Interviewer: Which surface of the target does this minibinder cover?

Designer: It covers an exposed strand edge on a CBS domain-containing protein, along with the neighbouring helix and loops. The structures are computer models and the binding effects are predicted from them, so nothing here is measured.

Interviewer: The target's sequence is MPRSITEATILRDAPTVTSSRPVSDALQLLIDSRLPAIPVVDESGAFRGIFGEREFIGALFPGYLSQLGSARFLTHSLDDTIDRRSGCVAEPVGTYANTEHVDVDVDAADAQLAEVFLHHRVLIVPVTENRRVVGVVTRTAFFRELATRVVARADDA

The 63-residue binder starts as HDYDDDNYRDYYFFFEYRDDGGIRYYHYVRVRVPRDVDPDDYFYRYFRRNYPGHRLLNYRYYN

In silico complex, binder last:
Amino acid sequence: MPRSITEATILRDAPTVTSSRPVSDALQLLIDSRLPAIPVVDESGAFRGIFGEREFIGALFPGYLSQLGSARFLTHSLDDTIDRRSGCVAEPVGTYANTEHVDVDVDAADAQLAEVFLHHRVLIVPVTENRRVVGVVTRTAFFRELATRVVARADDA
Amino acid sequence: HDYDDDNYRDYYFFFEYRDDGGIRYYHYVRVRVPRDVDPDDYFYRYFRRNYPGHRLLNYRYYN
């Protein structure tokens, strides 16, 4: 019986970060894991959200969209922005986490995973069991496994 | 020896729920529902059992 795509692609050793830990700890985990995001959890390991590349950029450039009609953002150097905002790395990662991010149950069907990546437009999805994070599935890993199965079926003519 | 196919039907749920702090969660799960049971009633019991203290905002499913 073929394994679910979740079982075939889940990264069970993906790091997580507790929401009270500093952003700097989450950044080191992202760099070391090379993942686009990692789950943010509470002290029991329960899923609370995601922190990654998008969330960190948002921490450095708060209010960017609200200032879009202003030339003020365009006249500041990146070095000036970093000098003003670098203190965010000492703040709790929970301050900047995306707490409206989707997760899937470990028993989710392959079609539900496809629905997640298509509908929610995420690069990575936390996998949970009894509300606790047990791993992640990346969009790239999901795509590669799905494409492999599709090509194999087409070749069976 | 395959008992589950005759007694159960798979339903593929998506639901949104909220905790005490107002944080919203979006979850996907496959739920095996006994054939003679209303999937809406079953899911409500499933949610109350597995998500104590949380508030269900909405849900949808297919089978």

With that as our reference, the best design so far, what does Phe14→Gln/Tyr28→Met do?

Designer: Binder Phe14 only grazes target His120. Tyr28, on the binder's second strand, lies against target Val102, Val104, Gln112, Glu115, Val116 and His120, hydrogen-bonds to that histidine, and pairs its backbone with Asp103 and Asp105. The design ranks lower, and its placement is uncertain. Losing the tyrosine is the likelier cause, though the substitutions come together.

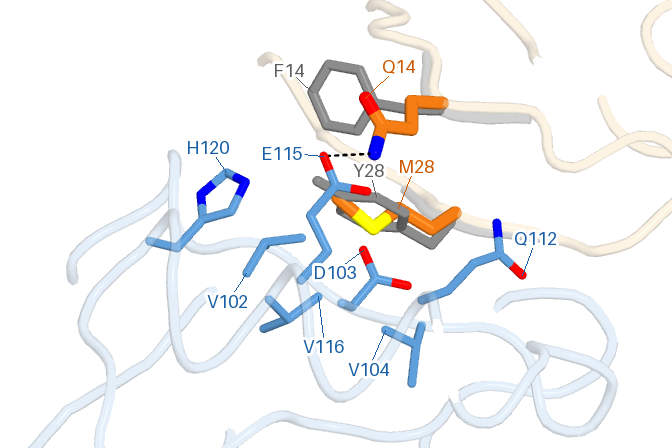
Phe14→Gln/Tyr28→Met, with old side chains in gray, new ones in orange, and target residues including Val102, Val116 and His120 in blue. The close-ups each come from a single predicted structure, whose polar contacts are dashed; the description keeps to bonds found in a majority of the models.

Interviewer: What about Tyr28→Ile alone?

Designer: This replaces the same ring between the target's strand and helix, and predicted binding is much weaker. No reliable binding position emerges. Hydrophobicity alone seems insufficient, as isoleucine lacks tyrosine's reach and hydroxyl.

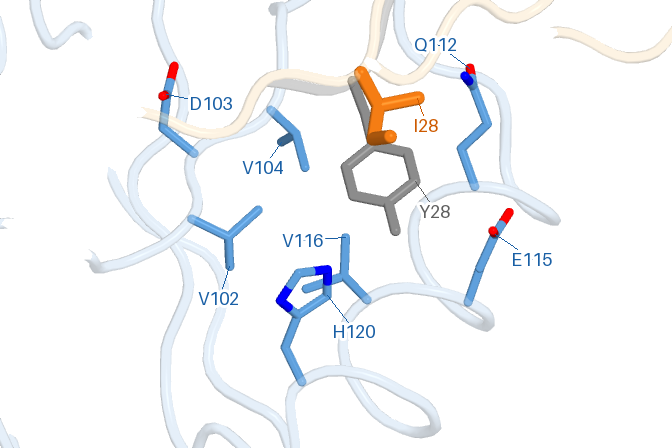
Tyr28→Ile laid onto the reference pose, near target Val102, Val104, Val116 and His120.

Interviewer: And Tyr28→Asn/Val29→Tyr?

Designer: Beside the binder's Tyr28, Val29 rests on target Asp105 and makes a backbone hydrogen bond to Gln112. The pair ranks far lower, without a dependable model of the complex. Asparagine, like methionine and isoleucine, probably cannot fill the ring's space, although the added bulk next door may also matter.

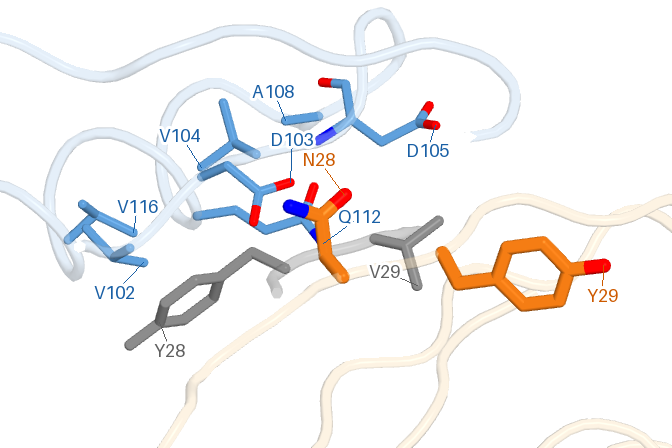
Tyr28→Asn/Val29→Tyr with target Val104, Asp105, Gln112 and Val116.

Interviewer: How does Tyr12→Phe/His54→Arg fare?

Designer: Tyr12, on the binder's first strand, sits against target Ala109 and Gln112, while His54, in a loop, brushes target Arg131. Predicted binding weakens sharply, and the placement is too uncertain to give contacts. The missing hydroxyl or repulsion between arginines could be responsible.

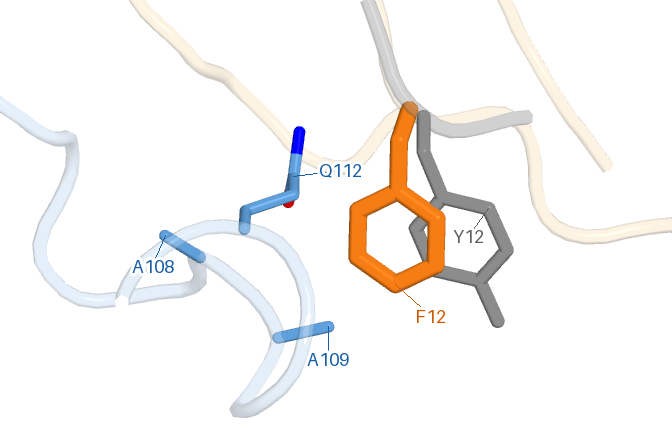
Tyr12→Phe laid onto the reference pose, beside target Ala108, Ala109 and Gln112.

Interviewer: What happens with Tyr26→Lys/Arg30→Lys?

Designer: Both are on the binder's second strand. Tyr26 contacts target Glu100 and Val102 and pairs its backbone with Asp103; Arg30 skims target Asp107, Ala108 and Gln112. This design ranks higher and becomes the reference. Lys26 keeps the Val102 contact and backbone pairing, while Lys30 touches only lightly. A positive charge at 26 may suit this acidic stretch, but no salt bridge appears and neither substitution can take sole credit.

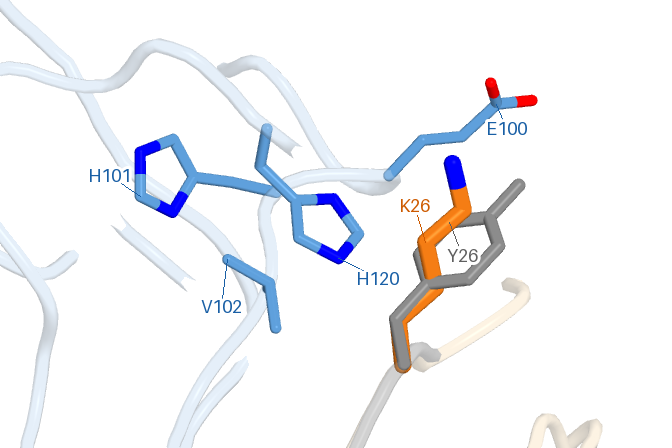
Tyr26→Lys near target Glu100, His101, Val102 and His120.

Interviewer: Where does His27→Arg/His54→Tyr land?

Designer: The binder's second-strand His27 hydrogen-bonds to target Asp103 and lies along Asp103, Val104 and Asp105; His54 just reaches target Arg131. The design ranks lower. Yet Arg27 forms salt bridges with both aspartates and a hydrogen bond to target Thr128, and Tyr54 hydrogen-bonds to Arg131. Packing is lost against Val104, and between binder Tyr25 and target Phe47, so close fit may matter more than added polar bonds.

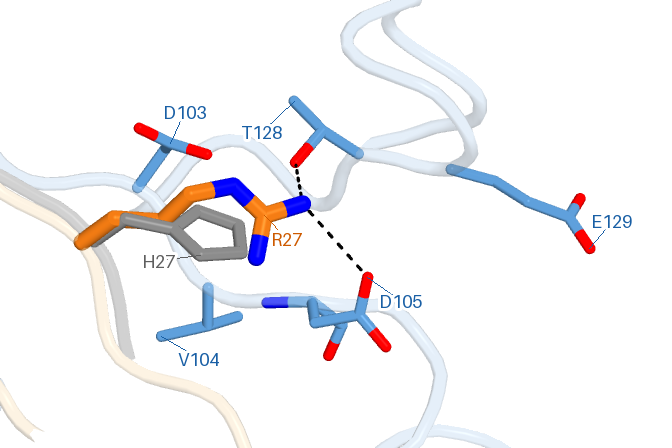
His27→Arg with target Asp103, Val104, Asp105 and Thr128.

Interviewer: And Arg24→Lys?

Designer: Arg24, on the binder's second strand, has only glancing contact with target Thr99 and Glu100. Predicted binding is essentially unchanged, and the reference stays. Lysine keeps the charge and the same light touch, which probably explains the tie.

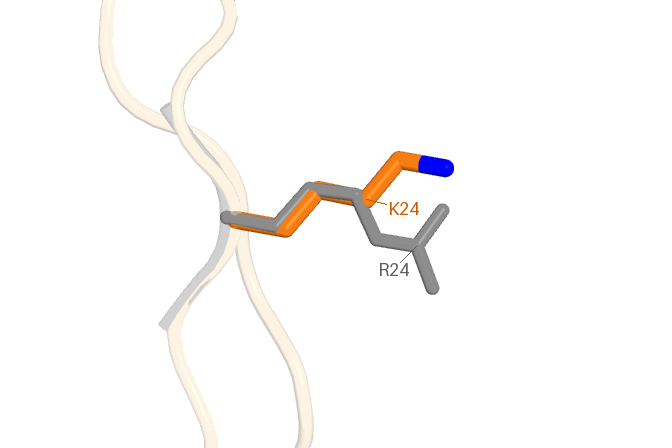
Arg24→Lys, with no target residue close enough to be drawn.

Interviewer: What does Gly21→Asp/Val31→Arg do?

Designer: Neither Gly21, in a binder loop, nor Val31, on the second strand, makes lasting contact with the target. Predicted binding is much stronger, and both substitutions enter the reference. Asp21 forms a salt bridge with target Arg48, and Arg31 another with target Asp107. Binder Lys30 also settles against target Ala109, while Phe14 loses its contact with target His120. Complementary charges plausibly secure both ends of the strand, though their shares are unknown.

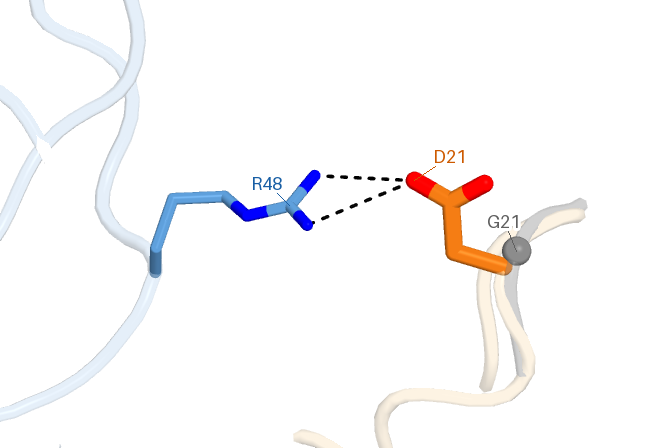
Gly21→Asp beside target Arg48.

Interviewer: How about Tyr17→Phe?

Designer: Tyr17, on the binder's first strand, lightly touches target Arg131. Removing its hydroxyl gives a design that ranks lower. Phe17 lies against Arg131 and binder Phe14 regains target His120, but binder Arg31 loses its salt bridge. The hydroxyl may suit the polar surroundings of Arg131, though the contacts do not settle this.

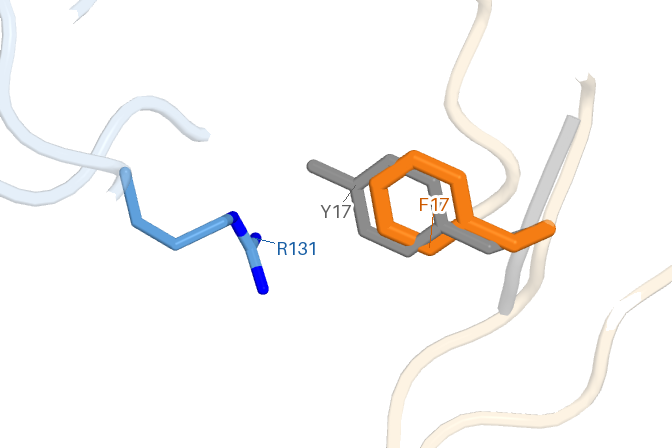
Tyr17→Phe beside target Arg131.

Interviewer: And Lys26→Ile/Lys30→Arg?

Designer: Binder Lys26 touches target Val102 and pairs with the Asp103 backbone; Lys30 rests on target Ala109, with a backbone hydrogen bond to Gln112. The result ranks far lower. Ile26 keeps its position's contacts and adds target His120, but Arg30 makes only faint contact and the Arg31 salt bridge disappears. Lost charge at 26 or loosening around 30 could explain it.

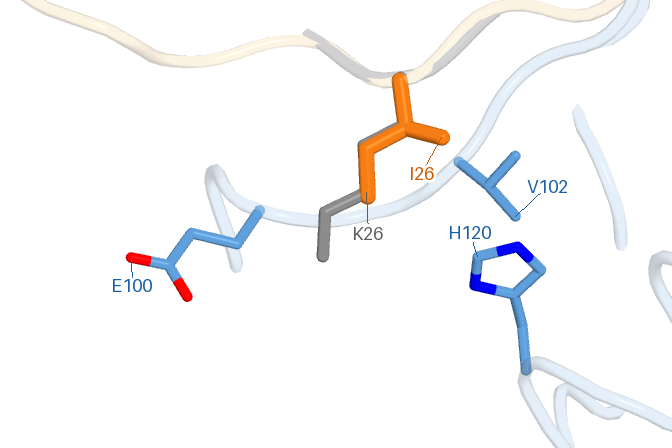
Lys26→Ile near target Glu100, Val102 and His120.

Interviewer: What comes of Ile23→Tyr/Lys26→Phe?

Designer: The binder's second-strand Ile23 lies against target Arg48 and Thr99, and Lys26 against target Val102. Predicted binding is far weaker. Tyr23 adds a hydrogen bond to Arg48 and Phe26 reaches target Glu100, but their neighbours shift: among other changes, binder Tyr25 and His27 lose some packing and Arg31 loses its salt bridge. Tyrosine, isoleucine and phenylalanine at 26 all accompany lower ranks than lysine, suggesting that charge helps, though each comparison includes another substitution.

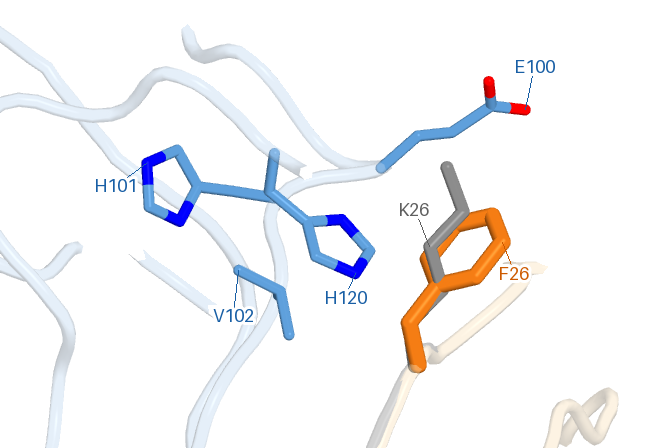
Lys26→Phe near target Glu100, His101, Val102 and His120.

Interviewer: How does Tyr12→Val/Tyr17→Phe compare?

Designer: Binder Tyr12 covers target Ala109 and Gln112, and Tyr17 grazes target Arg131. This ranks far lower, with no trustworthy placement. Tyr17→Phe alone costs less, so Tyr12→Val appears to add damage, perhaps because valine offers the target's helix neither a ring nor a hydroxyl.

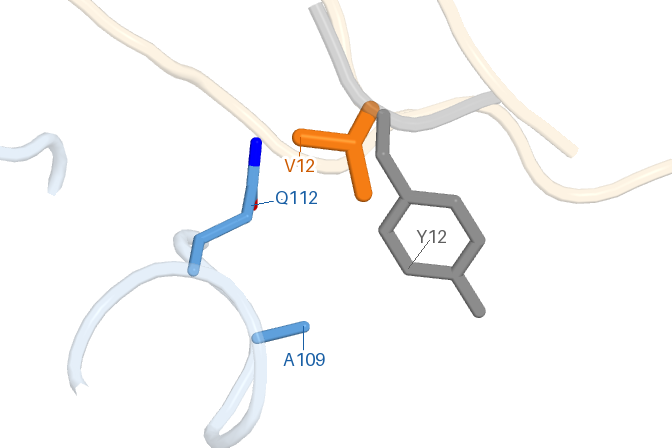
Tyr12→Val laid onto the reference pose, beside target Ala109 and Gln112.

Interviewer: What about Lys30→Arg by itself?

Designer: Binder Lys30 meets target Ala109 and bonds through the backbone to Gln112. The design ranks about level, so the reference keeps lysine. Arginine preserves both contacts. The Arg31 salt bridge vanishes without evident cost, so its loss is a poor explanation for other declines. The tie also points to Lys26→Ile as the main liability in the earlier pair.

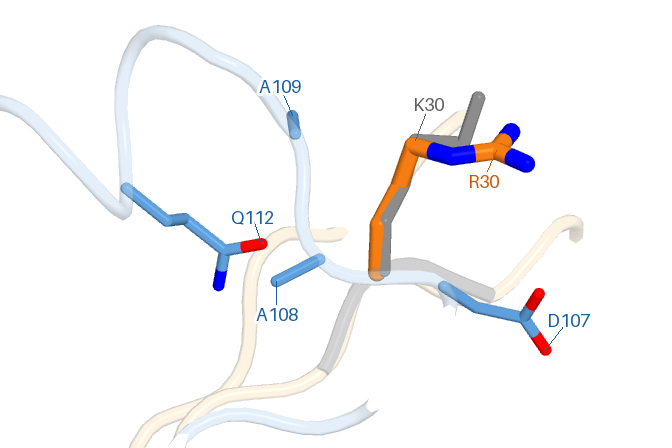
Lys30→Arg with target Asp107, Ala108, Ala109 and Gln112.

Interviewer: And Asn50→Asp/Tyr62→Gly?

Designer: Asn50, on the binder's second helix, brushes target Asn130, and Tyr62, on its third strand, skims target Gln112 and Glu115. Predicted binding weakens. Neither new residue holds a contact with the target, and the Arg31 salt bridge is again absent. Glycine may destabilize the strand, or aspartate may be unwelcome near a largely acidic surface.

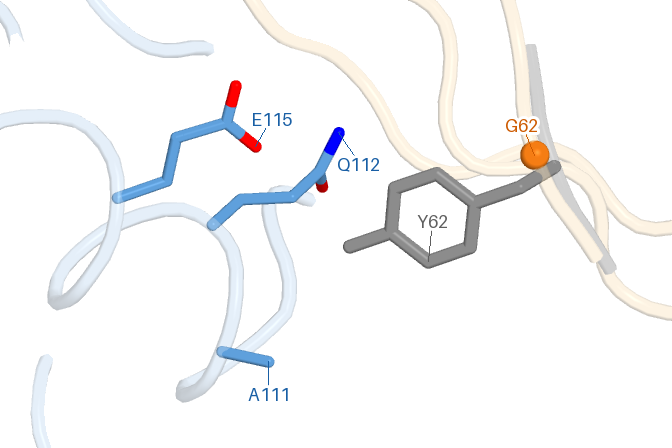
Tyr62→Gly near target Ala111, Gln112 and Glu115.

Interviewer: What happens with Arg24→Leu/Arg60→His?

Designer: Binder Arg24 sits at the fringe of target Thr99 and Glu100, while third-strand Arg60 forms a salt bridge with target Glu115. The pair ranks lower. Leu24 lies against Glu100, but His60 has no stable partner, and binder Tyr25 loses its packing against target Arg48. The broken salt bridge is a plausible cause, though two positive charges leave together.

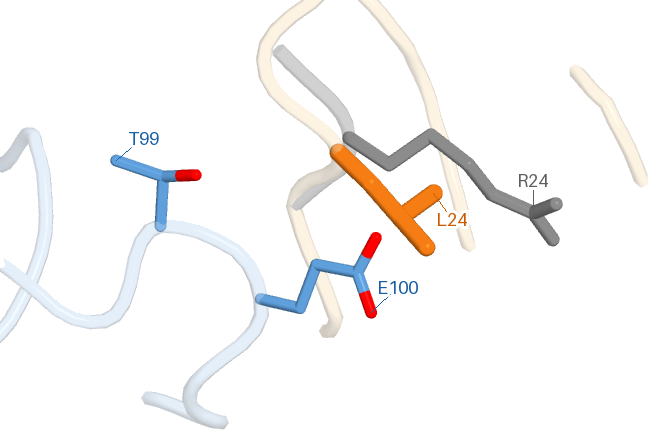
Arg24→Leu beside target Thr99 and Glu100.

Interviewer: And Asn50→Lys?

Designer: Binder Asn50 only just reaches target Asn130. With lysine, predicted binding is stronger, and this becomes the reference. Lys50 hydrogen-bonds to Asn130, probably because its longer side chain spans the gap. Here the gain belongs to a single substitution.

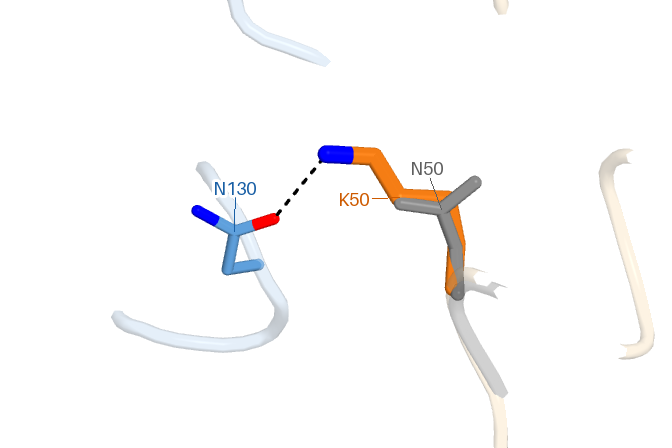
Asn50→Lys beside target Asn130.

Interviewer: How does Ile23→Gln/Lys50→Leu fare?

Designer: Binder Ile23 rests on target Arg48 and Thr99, and Lys50 bonds to target Asn130. The design ranks far lower, leaving the reference in place. Gln23 hydrogen-bonds to Thr99 but no longer covers Arg48. Leu50 trades the Asn130 bond for a backbone bond to target Arg131, while binder Tyr17 loses the hydrogen bond and packing it has with Arg131 in the reference. Losses at either site could contribute.

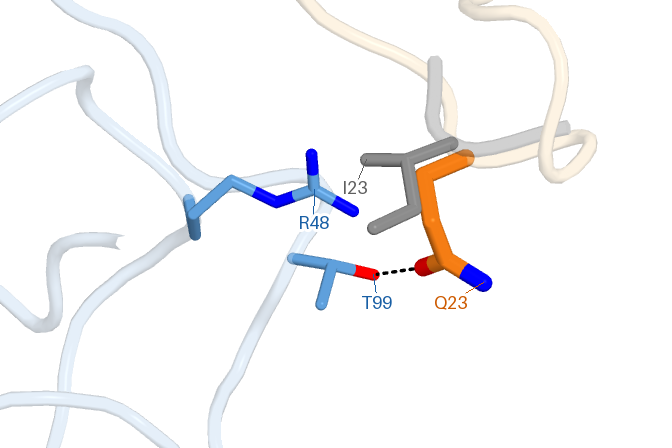
Ile23→Gln near target Arg48 and Thr99.

Interviewer: Which design ranks highest overall?

Designer: The one carrying Gly21→Asp/Tyr26→Lys/Arg30→Lys/Val31→Arg/Asn50→Lys. Its predicted binding is much stronger than the starting design's, and its interface is modelled with confidence. Its sequence is HDYDDDNYRDYYFFFEYRDDDGIRYKHYVKRRVPRDVDPDDYFYRYFRRKYPGHRLLNYRYYN

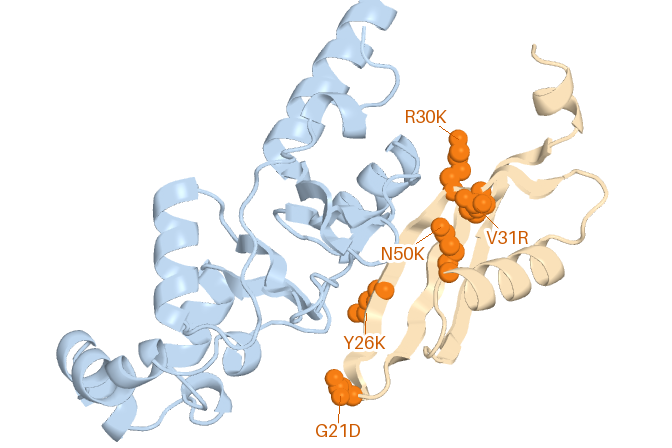
The whole final complex, with the target in pale blue, the binder in pale orange, and side chains that differ from the start as orange spheres.

Interviewer: So what does this target want from a binder?

Designer: The predictions favor a strand whose backbone, at binder positions 26 and 28, pairs with target Asp103 and Asp105. At its centre, Tyr28 supplies a ring against the target's valines and a hydrogen bond to His120. Binder Tyr12 covers the target's Ala109 and Gln112, His27 fits along the paired strand, and Ile23 and Tyr25 supply nonpolar surface around target Arg48.

Around that core, they favor complementary polar side chains: binder Asp19 and Asp21 facing target Arg48, Arg31 facing target Asp107, Arg60 facing target Glu115, and lysine at 26 beside the acidic stretch. Support for these comes from contacts and paired substitutions. Single substitutions more directly support binder Lys50 and Tyr17, which meet target Asn130 and Arg131. Binder positions 24 and 30 accept either lysine or arginine.

The predictions argue against replacing Tyr28 or Tyr12, removing the Tyr17 hydroxyl or, less certainly, putting a hydrophobic residue at 26. They also caution against giving up close packing for extra polar bonds, since a design can gain salt bridges and still rank lower.